Student: What surface does this nanobody cover on its target, a bacterial DSBH domain containing protein?

The target sequence is: MSSVTSPAQIAATLTELWSPRVIAEVDDAYIKVARVHGTLAWHSHADEDELFMVLKGRLAIEMEDRTVELGAGELFVVPKGVRHNPVANEECHILLIERKSTRHTGDVVTDKTRSLDEQLRPVA

The starting nanobody is: QVQLQESGGGLVQAGGSLRLSCTTSGFTSGITVGSWFRQAPGEEREFVGAINVATGNTYYADSVKGRFTISRDNAKNTFYLQMNSLKTEDTAVYYCAALVRVPGRRSTPGEKLYWGQGTQVTVSS

The two are predicted to dock like this:
């Protein structure tokens, strides 16, 4: 049975940075939350759009031709194929919506890359 | 079926200390994160701190860092919040919350947050 959930409250409890957690699914997409600070990595998703929404704080999404800034309650969809780099100069809580096939560092493997199993289990 | 029960709230003078307890029961899936939130009248519920059950790692809101400590006792299924150097601004109802992996619609696990009923902490000047 589906239940009411608060992405903001769940994101606040996450003990590890840059470790997205699935909190719901809709069709072929996951709804995820993460607590972030610093930068992730430049990457792209050839076949997947990626929605970022800020729950608390501010997020910059650097792209090759521009940077967008998001505050709480704002969202931006990075189109498939667009290289981007999420940056949080202060602690930030975000919601993500993306296809279940999406790897969170995209076409690049880094020390922050998390498998789907890692995103679905508690941070160790 | 699942329960979180807070205890240990009360009235305390500024500069004093108080320890809250959260006893958990009825969870068929394991708790992944134990946490504390608080809510003052007319305010939104705010995060206080969390402990990762598997690793023991803790994380705190800036407003309480250095004054509050979260711990747990697995044998008693209990999380604790030790509050030191209390300020009048710490006056609130304190809630414990448990983050749990639960099955999704198609057996995909997801995270869900369960709440206690709250315990009042009043810090007098």
């Amino acid at each position: 049975m589906s239940s009411v959930t608060s992405p903001a409250q769940i994101a606040a409890t996450l003990t590890e940075l840059w470790s997205p957690r699935v909190i719901a699914e809709v069709d072929d997409a996951y709804i995820k939350v993460a607590r972030v600070h610093g930068t992730l990595a430049w990457h792209s998703h050839a076949d997947e759009d990626e929605l970022f929404m800020v729950l608390k704080g501010r997020l910059a999404i650097e792209m090759e031709d521009r940077t967008v800034e998001l505050g709480a309650g704002e969202l931006f969809v990075v189109p498939k194929g667009v290289r981007h780099n999420p940056v949080a100069n202060e602690e930030c809580h975000i919601l993500l919506i993306e296809r279940k096939s999406t790897r969170h560092t995209g076409d690049v493997v880094t020390d922050k890359t998390r498998s789907l199993d890692e995103q679905l289990r508690p941070v160790a | 079926q699942v329960q979180l029960q807070e205890s240990g709230g009360g009235l305390v003078q500024a500069g004093g200390s108080l320890r809250l307890s959260c006893t958990t029961s009825g969870f068929t899936s394991g708790i992944t994160v134990g946490s504390w939130f608080r809510q003052a009248p007319g305010e939104e519920r705010e995060f206080v701190g969390a402990i990762n059950v598997a690793t023991g790692n803790t994380y705190y809101a800036d407003s309480v860092k250095g004054r509050f400590t979260i711990s747990r006792d697995n044998a008693k299924n209990t999380f604790y919040l030790q509050m030191n150097s209390l300020k009048t601004e710490d006056t609130a109802v304190y809630y414990c919350a448990a983050l749990v992996r639960v099955p999704g619609r198609r057996s995909t696990p997801g995270e869900k947050l369960y709440w206690g009923q709250g315990t009042q902490v009043t810090v007098s000047s």

Tutor: It covers a helix near the target's N-terminus, including Gln9, Ile10, Ala12 and Thr13, the following loop at Thr15, and strand residues such as Arg21, Val22 and Tyr30. Numbering is sequential along each chain, with no antibody scheme. All structures and outcomes here are computed rather than measured, with binding changes reflecting how a structure prediction model rates each variant's interface.

Student: What does the binder mutation E111D do in the first trial?

Tutor: Predicted affinity falls. In CDR3, Glu111 rests against target Arg21 and forms a backbone-to-backbone hydrogen bond with target Val22. The shorter aspartate keeps both and adds a salt bridge to Arg21, so the contacts don't explain the loss. The starting design remains the incumbent, the best so far, on which each trial builds.

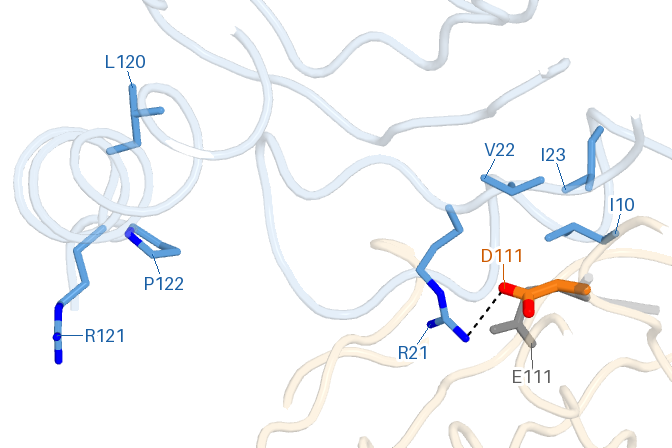
E111D is shown near target Arg21 and Val22, with the old side chain gray, the new one orange and target residues blue. These views use one predicted model apiece and draw its polar contacts as dashes; the text goes by what most predictions agree on, which may be fewer bonds.

Student: What about N52L/R106Y?

Tutor: That pair is expected to reduce affinity sharply. In the incumbent, CDR2's Asn52 hydrogen-bonds to target Thr15, and CDR3's Arg106 to the backbone of target Asp27. The variant has no reliable pose, so its contacts are unknown, and this trial cannot divide the blame.

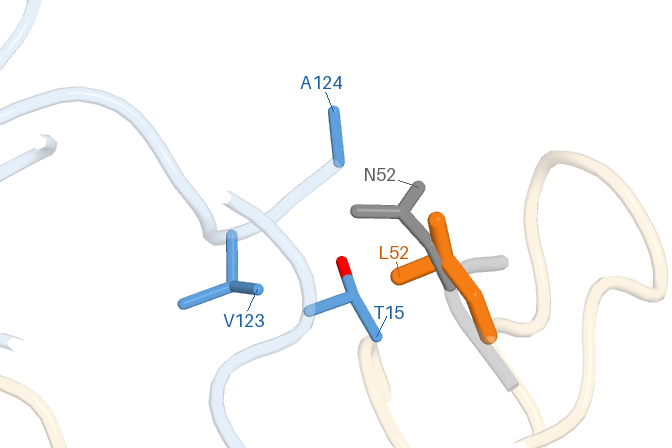
N52L is shown beside target Thr15, Val123 and Ala124.

Student: And N52L by itself?

Tutor: Predicted affinity again falls steeply, so this mutation is damaging even alone. The binder's placement is uncertain, but leucine, though similar in size to asparagine, lacks its amide. Losing the hydrogen bond to target Thr15 is a plausible cause.

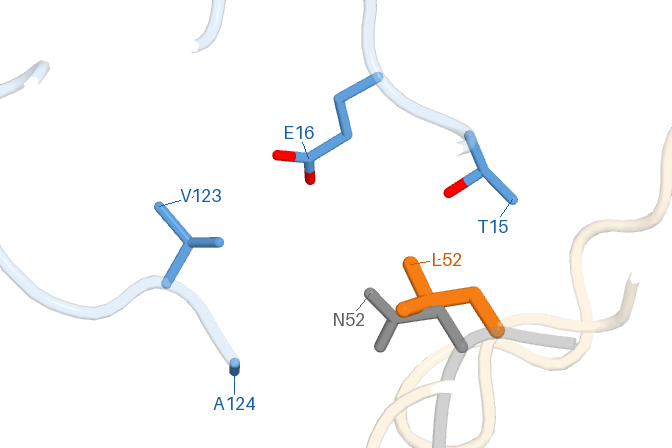
N52L appears with target Thr15, Glu16, Val123 and Ala124.

Student: How does L113M fare?

Tutor: It brings a large drop in predicted affinity. Leu113 in CDR3 lies against Gln9, Ile10 and Thr13 of the target helix. Methionine is also hydrophobic, but longer and more flexible. It may fit that surface poorly, though there is no dependable pose to confirm this.

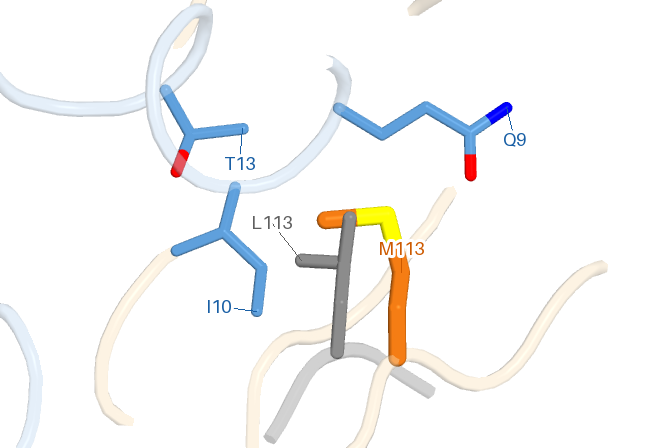
L113M is shown against target Gln9, Ile10 and Thr13.

Student: What happens with N52F/T55N?

Tutor: Affinity is expected to fall greatly, and the binder cannot be placed with confidence. Thr55 in CDR2 has no consistent target contact in the incumbent, whereas phenylalanine removes the amide that bonds to target Thr15. That points toward position 52 without isolating it.

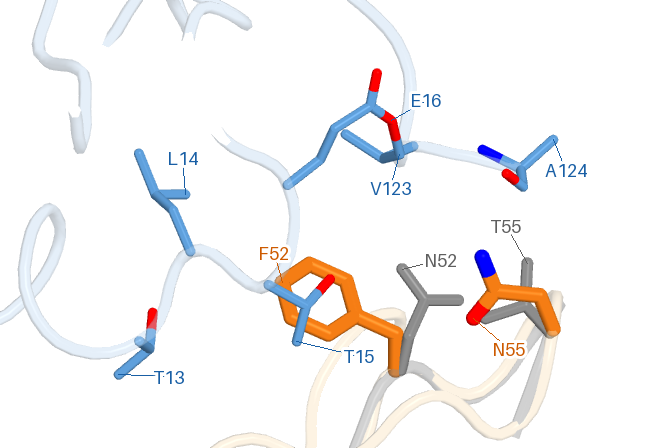
N52F/T55N is laid onto the earlier design's pose, near target Thr15, Glu16 and Ala124.

Student: What does R106S do?

Tutor: Predicted affinity rises substantially, and this variant becomes the incumbent. Arg106 bonds to the backbone of target Asp27 but holds its positive charge near target Lys100. Serine instead hydrogen-bonds to target Glu25 and Tyr30 and nestles against that tyrosine. Relief of repulsion and a better polar fit probably both help, even though binder Leu113 loses touch with target Thr13.

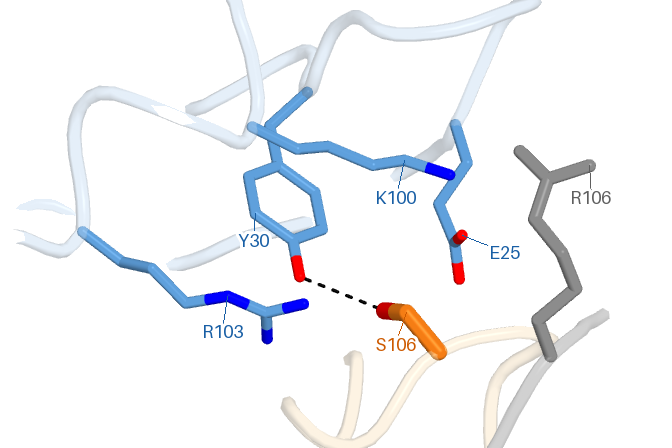
R106S is shown near target Glu25, Tyr30 and Lys100, with the old binder laid onto the new pose.

Student: With Ser106 carried forward, what about S35T/L113I?

Tutor: Together they are expected to reduce affinity severely. Ser35 in CDR1 contacts target Thr13, and Leu113 contacts target Gln9 and Ile10. Both replacements branch close to the backbone and might crowd the helix, but no trustworthy pose emerges, and neither is tested alone.

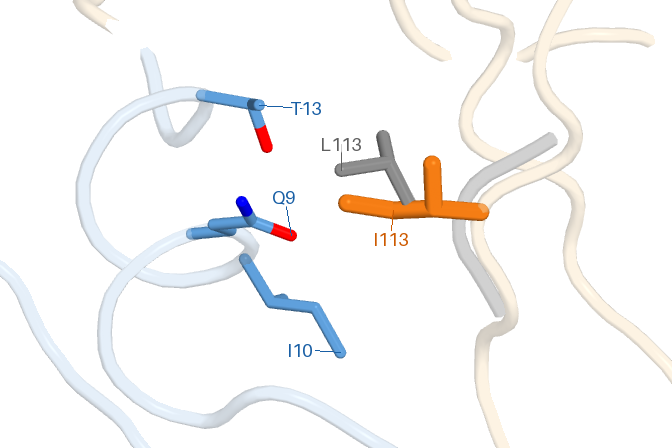
L113I is drawn with target Gln9, Ile10 and Thr13.

Student: And T32E/R105Y?

Tutor: Predicted affinity is about the same, so the incumbent stays. Thr32 in CDR1 only grazes target Arg21, while glutamate forms a salt bridge with it. In CDR3, Tyr105 sheds arginine's charge near target Lys100, but also its packing and backbone hydrogen bond with target Glu25. Binder Tyr59 switches hydrogen-bond partners too. The gains and losses may cancel.

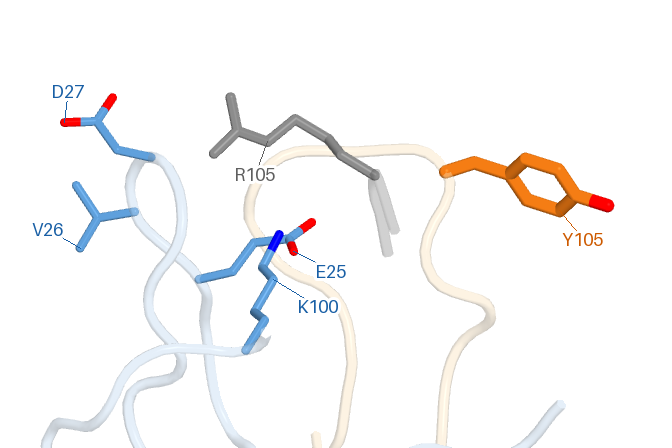
R105Y is shown near target Glu25, Asp27 and Lys100.

Student: What comes of N52H/P109L?

Tutor: A steep fall in predicted affinity. His52 still touches target Thr15 but loses the hydrogen bond. In CDR3, Pro109 brushes target Val22, whereas leucine leans on target Pro122. The lost bond fits the earlier results at position 52, although removing proline could also loosen CDR3.

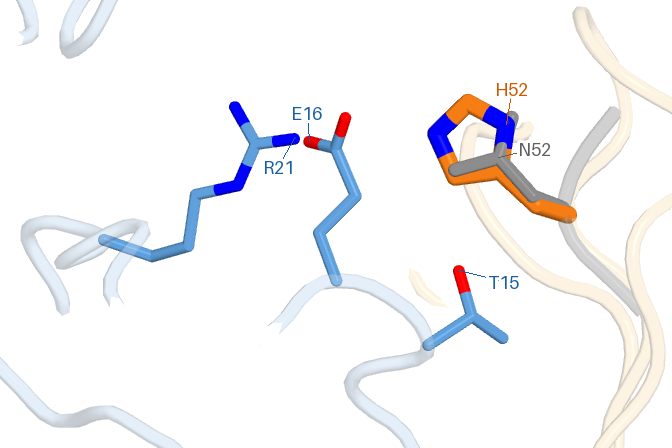
N52H appears beside target Thr15, Glu16 and Arg21.

Student: How about V33I/G110I?

Tutor: This pair is expected to enhance affinity, and both join Ser106 in the new incumbent. In CDR1, Ile33 keeps valine's contact with target Thr13 and also reaches Leu14. In CDR3, Gly110 hardly meets target Val22, while isoleucine packs against both Val22 and Glu25. Burying more surface probably helps, but neither mutation can take the credit alone.

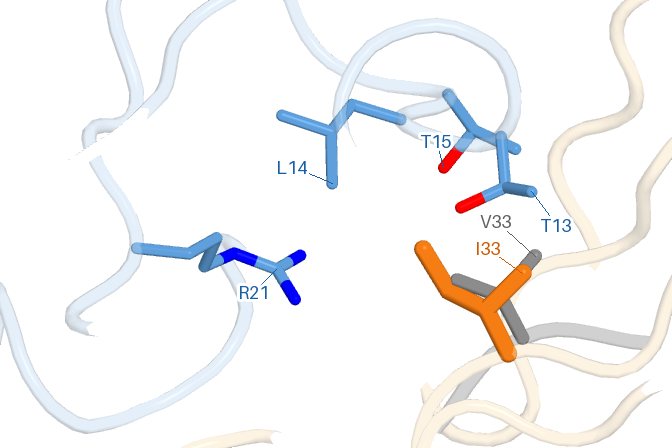
V33I is shown with target Thr13, Leu14, Thr15 and Arg21.

Student: From there, what does S35G/I110V do?

Tutor: It leaves predicted affinity essentially unchanged and is not kept. Gly35 gives up serine's contact with target Thr13. Val110 retains target Val22 and Glu25 as partners and adds Ile23. Either branched hydrophobic residue seems acceptable at 110, unless the two mutations offset each other.

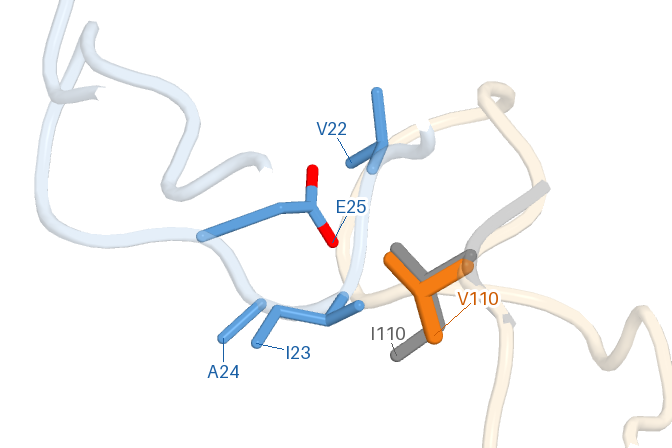
I110V is drawn alongside target Val22, Ile23, Ala24 and Glu25.

Student: And Y59Q?

Tutor: Predicted affinity holds steady, and the incumbent stands. Tyr59 in CDR2 lies against target Thr15, Arg35 and Glu91, hydrogen-bonding to the glutamate. Glutamine bonds instead to the backbone of target Ala12 and Leu14, while touching Leu14, Thr15 and Arg35. One polar arrangement apparently substitutes for the other.

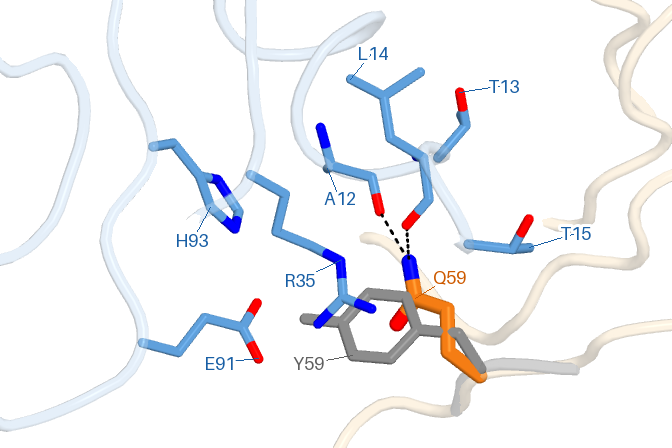
Y59Q is shown among target Ala12, Leu14, Thr15, Arg35 and Glu91.

Student: What is the effect of K112H?

Tutor: It is expected to reduce affinity. This CDR3 position keeps its hydrogen bond to target Ser3 and gains contact with Thr5. Elsewhere, though, binder Asn52 loses its bond to target Thr15, and binder Arg101 comes near the like charge of target Arg21. Those indirect changes may account for the decline.

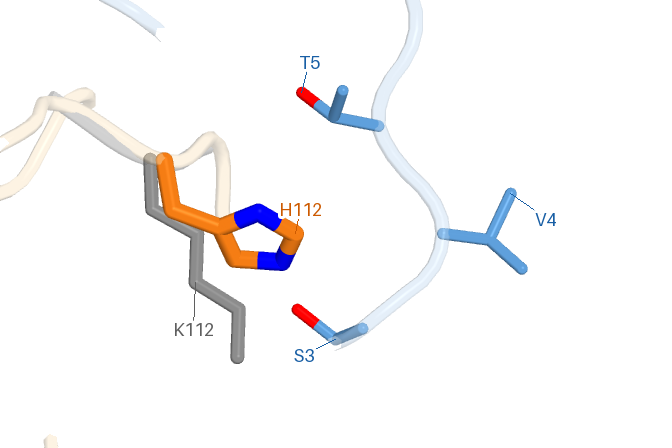
K112H appears next to target Ser3, Val4 and Thr5.

Student: What about T32D/T108I?

Tutor: Predicted affinity stays level, so neither is adopted. Asp32 trades contact with target Pro122 for a salt bridge to Arg21. In CDR3, Thr108 hydrogen-bonds to target Tyr30 and touches it and Leu120, while isoleucine simply packs against Val22 and Tyr30. Binder Ser106 picks up a bond to Tyr30, but binder Asn52 loses its bond to target Thr15. The exchange seems roughly even.

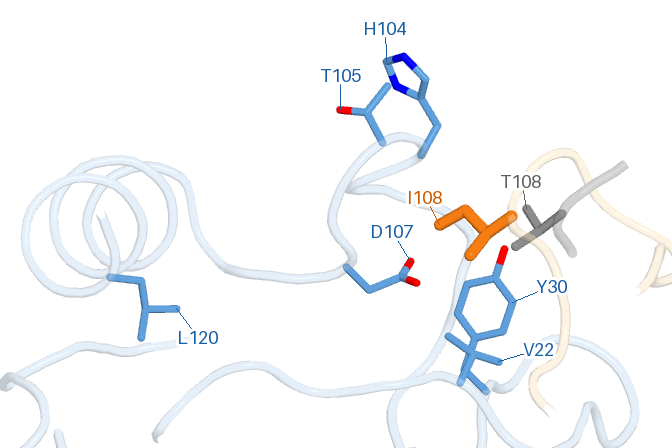
T108I is shown near target Val22, Tyr30 and Leu120.

Student: How does T108S compare with the incumbent?

Tutor: There is no appreciable change in predicted affinity, and threonine stays. Serine keeps the contact with target Leu120 but lets go of Tyr30, while binder Arg101 gains a bond to the backbone of target Gln119. The link from 108 to Tyr30 looks replaceable.

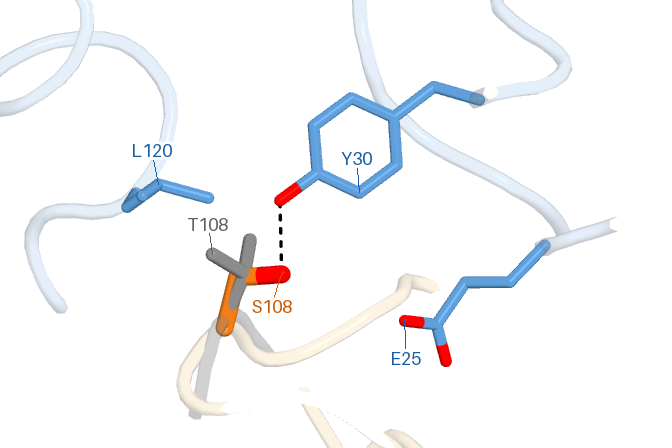
T108S is drawn with target Glu25, Tyr30 and Leu120.

Student: What does N52S/R101G give?

Tutor: Predicted affinity falls. The incumbent's Asn52 hydrogen-bonds to target Thr15 and Glu16, whereas serine scarcely reaches Thr15, and binder Asn57 also loses its bond to Glu16. Gly101 gives up only a faint contact with target Leu120, and other CDR3 residues gain contacts. Serine may be too short, although added flexibility from glycine could contribute.

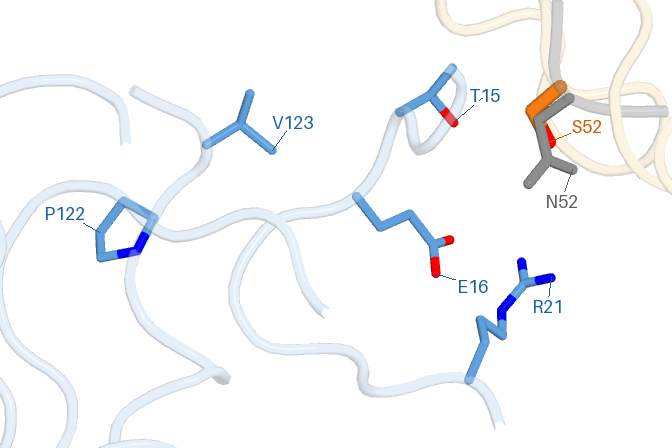
N52S is shown near target Thr15, Glu16 and Arg21.

Student: And T108Y/E111W?

Tutor: The combination is expected to reduce affinity. Tyr108 merely skims target Tyr30 and Leu120, without threonine's hydrogen bond. Trp111 lies against target Arg21 and Val22 and keeps the backbone bond, but forfeits the incumbent's salt bridge to Arg21. Binder Asn52 and Asn57 also lose bonds to target Thr15 and Glu16, respectively. The bulky rings may shift the binder, though their effects cannot be separated.

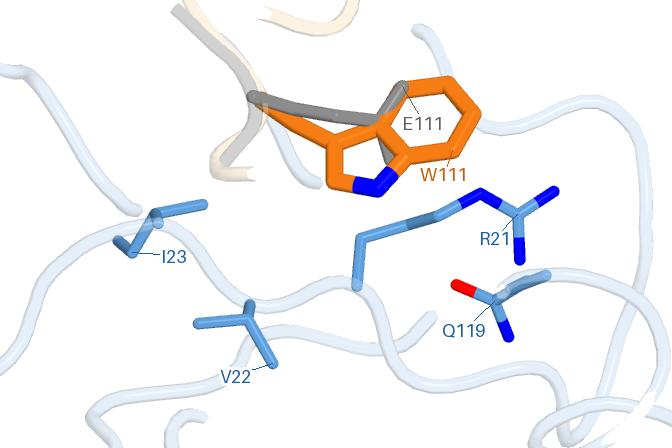
E111W appears with target Arg21, Val22, Ile23 and Gln119.

Student: Which design ranks highest overall?

Tutor: The one carrying V33I/R106S/G110I. Its predicted affinity is far above that of the start, and its interface is modelled with confidence.

Its sequence is: QVQLQESGGGLVQAGGSLRLSCTTSGFTSGITIGSWFRQAPGEEREFVGAINVATGNTYYADSVKGRFTISRDNAKNTFYLQMNSLKTEDTAVYYCAALVRVPGRSSTPIEKLYWGQGTQVTVSS

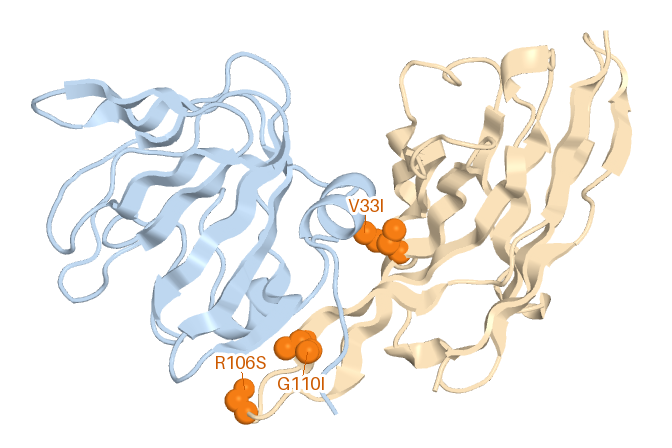
The whole final complex has the target pale blue and the binder pale orange, with the V33I/R106S/G110I side chains as orange spheres.

Student: So what does this target want from a binder?

Tutor: The predictions favor close hydrophobic packing on and beside the target helix, supplied by binder Ile33, Phe37, Phe47, Leu99, Leu113 and Trp115. At the target's Thr15 and Glu16 they favor polar partners, especially Asn52, accompanied by Thr55 and Asn57. Every variant replacing Asn52 has lower predicted affinity, though only leucine is tested alone.

Along the target strands, they favor a small hydrogen-bonding residue at binder position 106 and glutamate at 111, facing target Arg21. A branched hydrophobic residue at 110 does well in combination with Ile33. Binder positions 32 and 59 appear more tolerant, as does 108 with modestly sized side chains.

They argue against arginine at 106 near target Lys100, losing the amide at 52, and paired bulky aromatics at 108 and 111. Even conservative swaps deserve caution, since L113M and E111D are each expected to reduce affinity.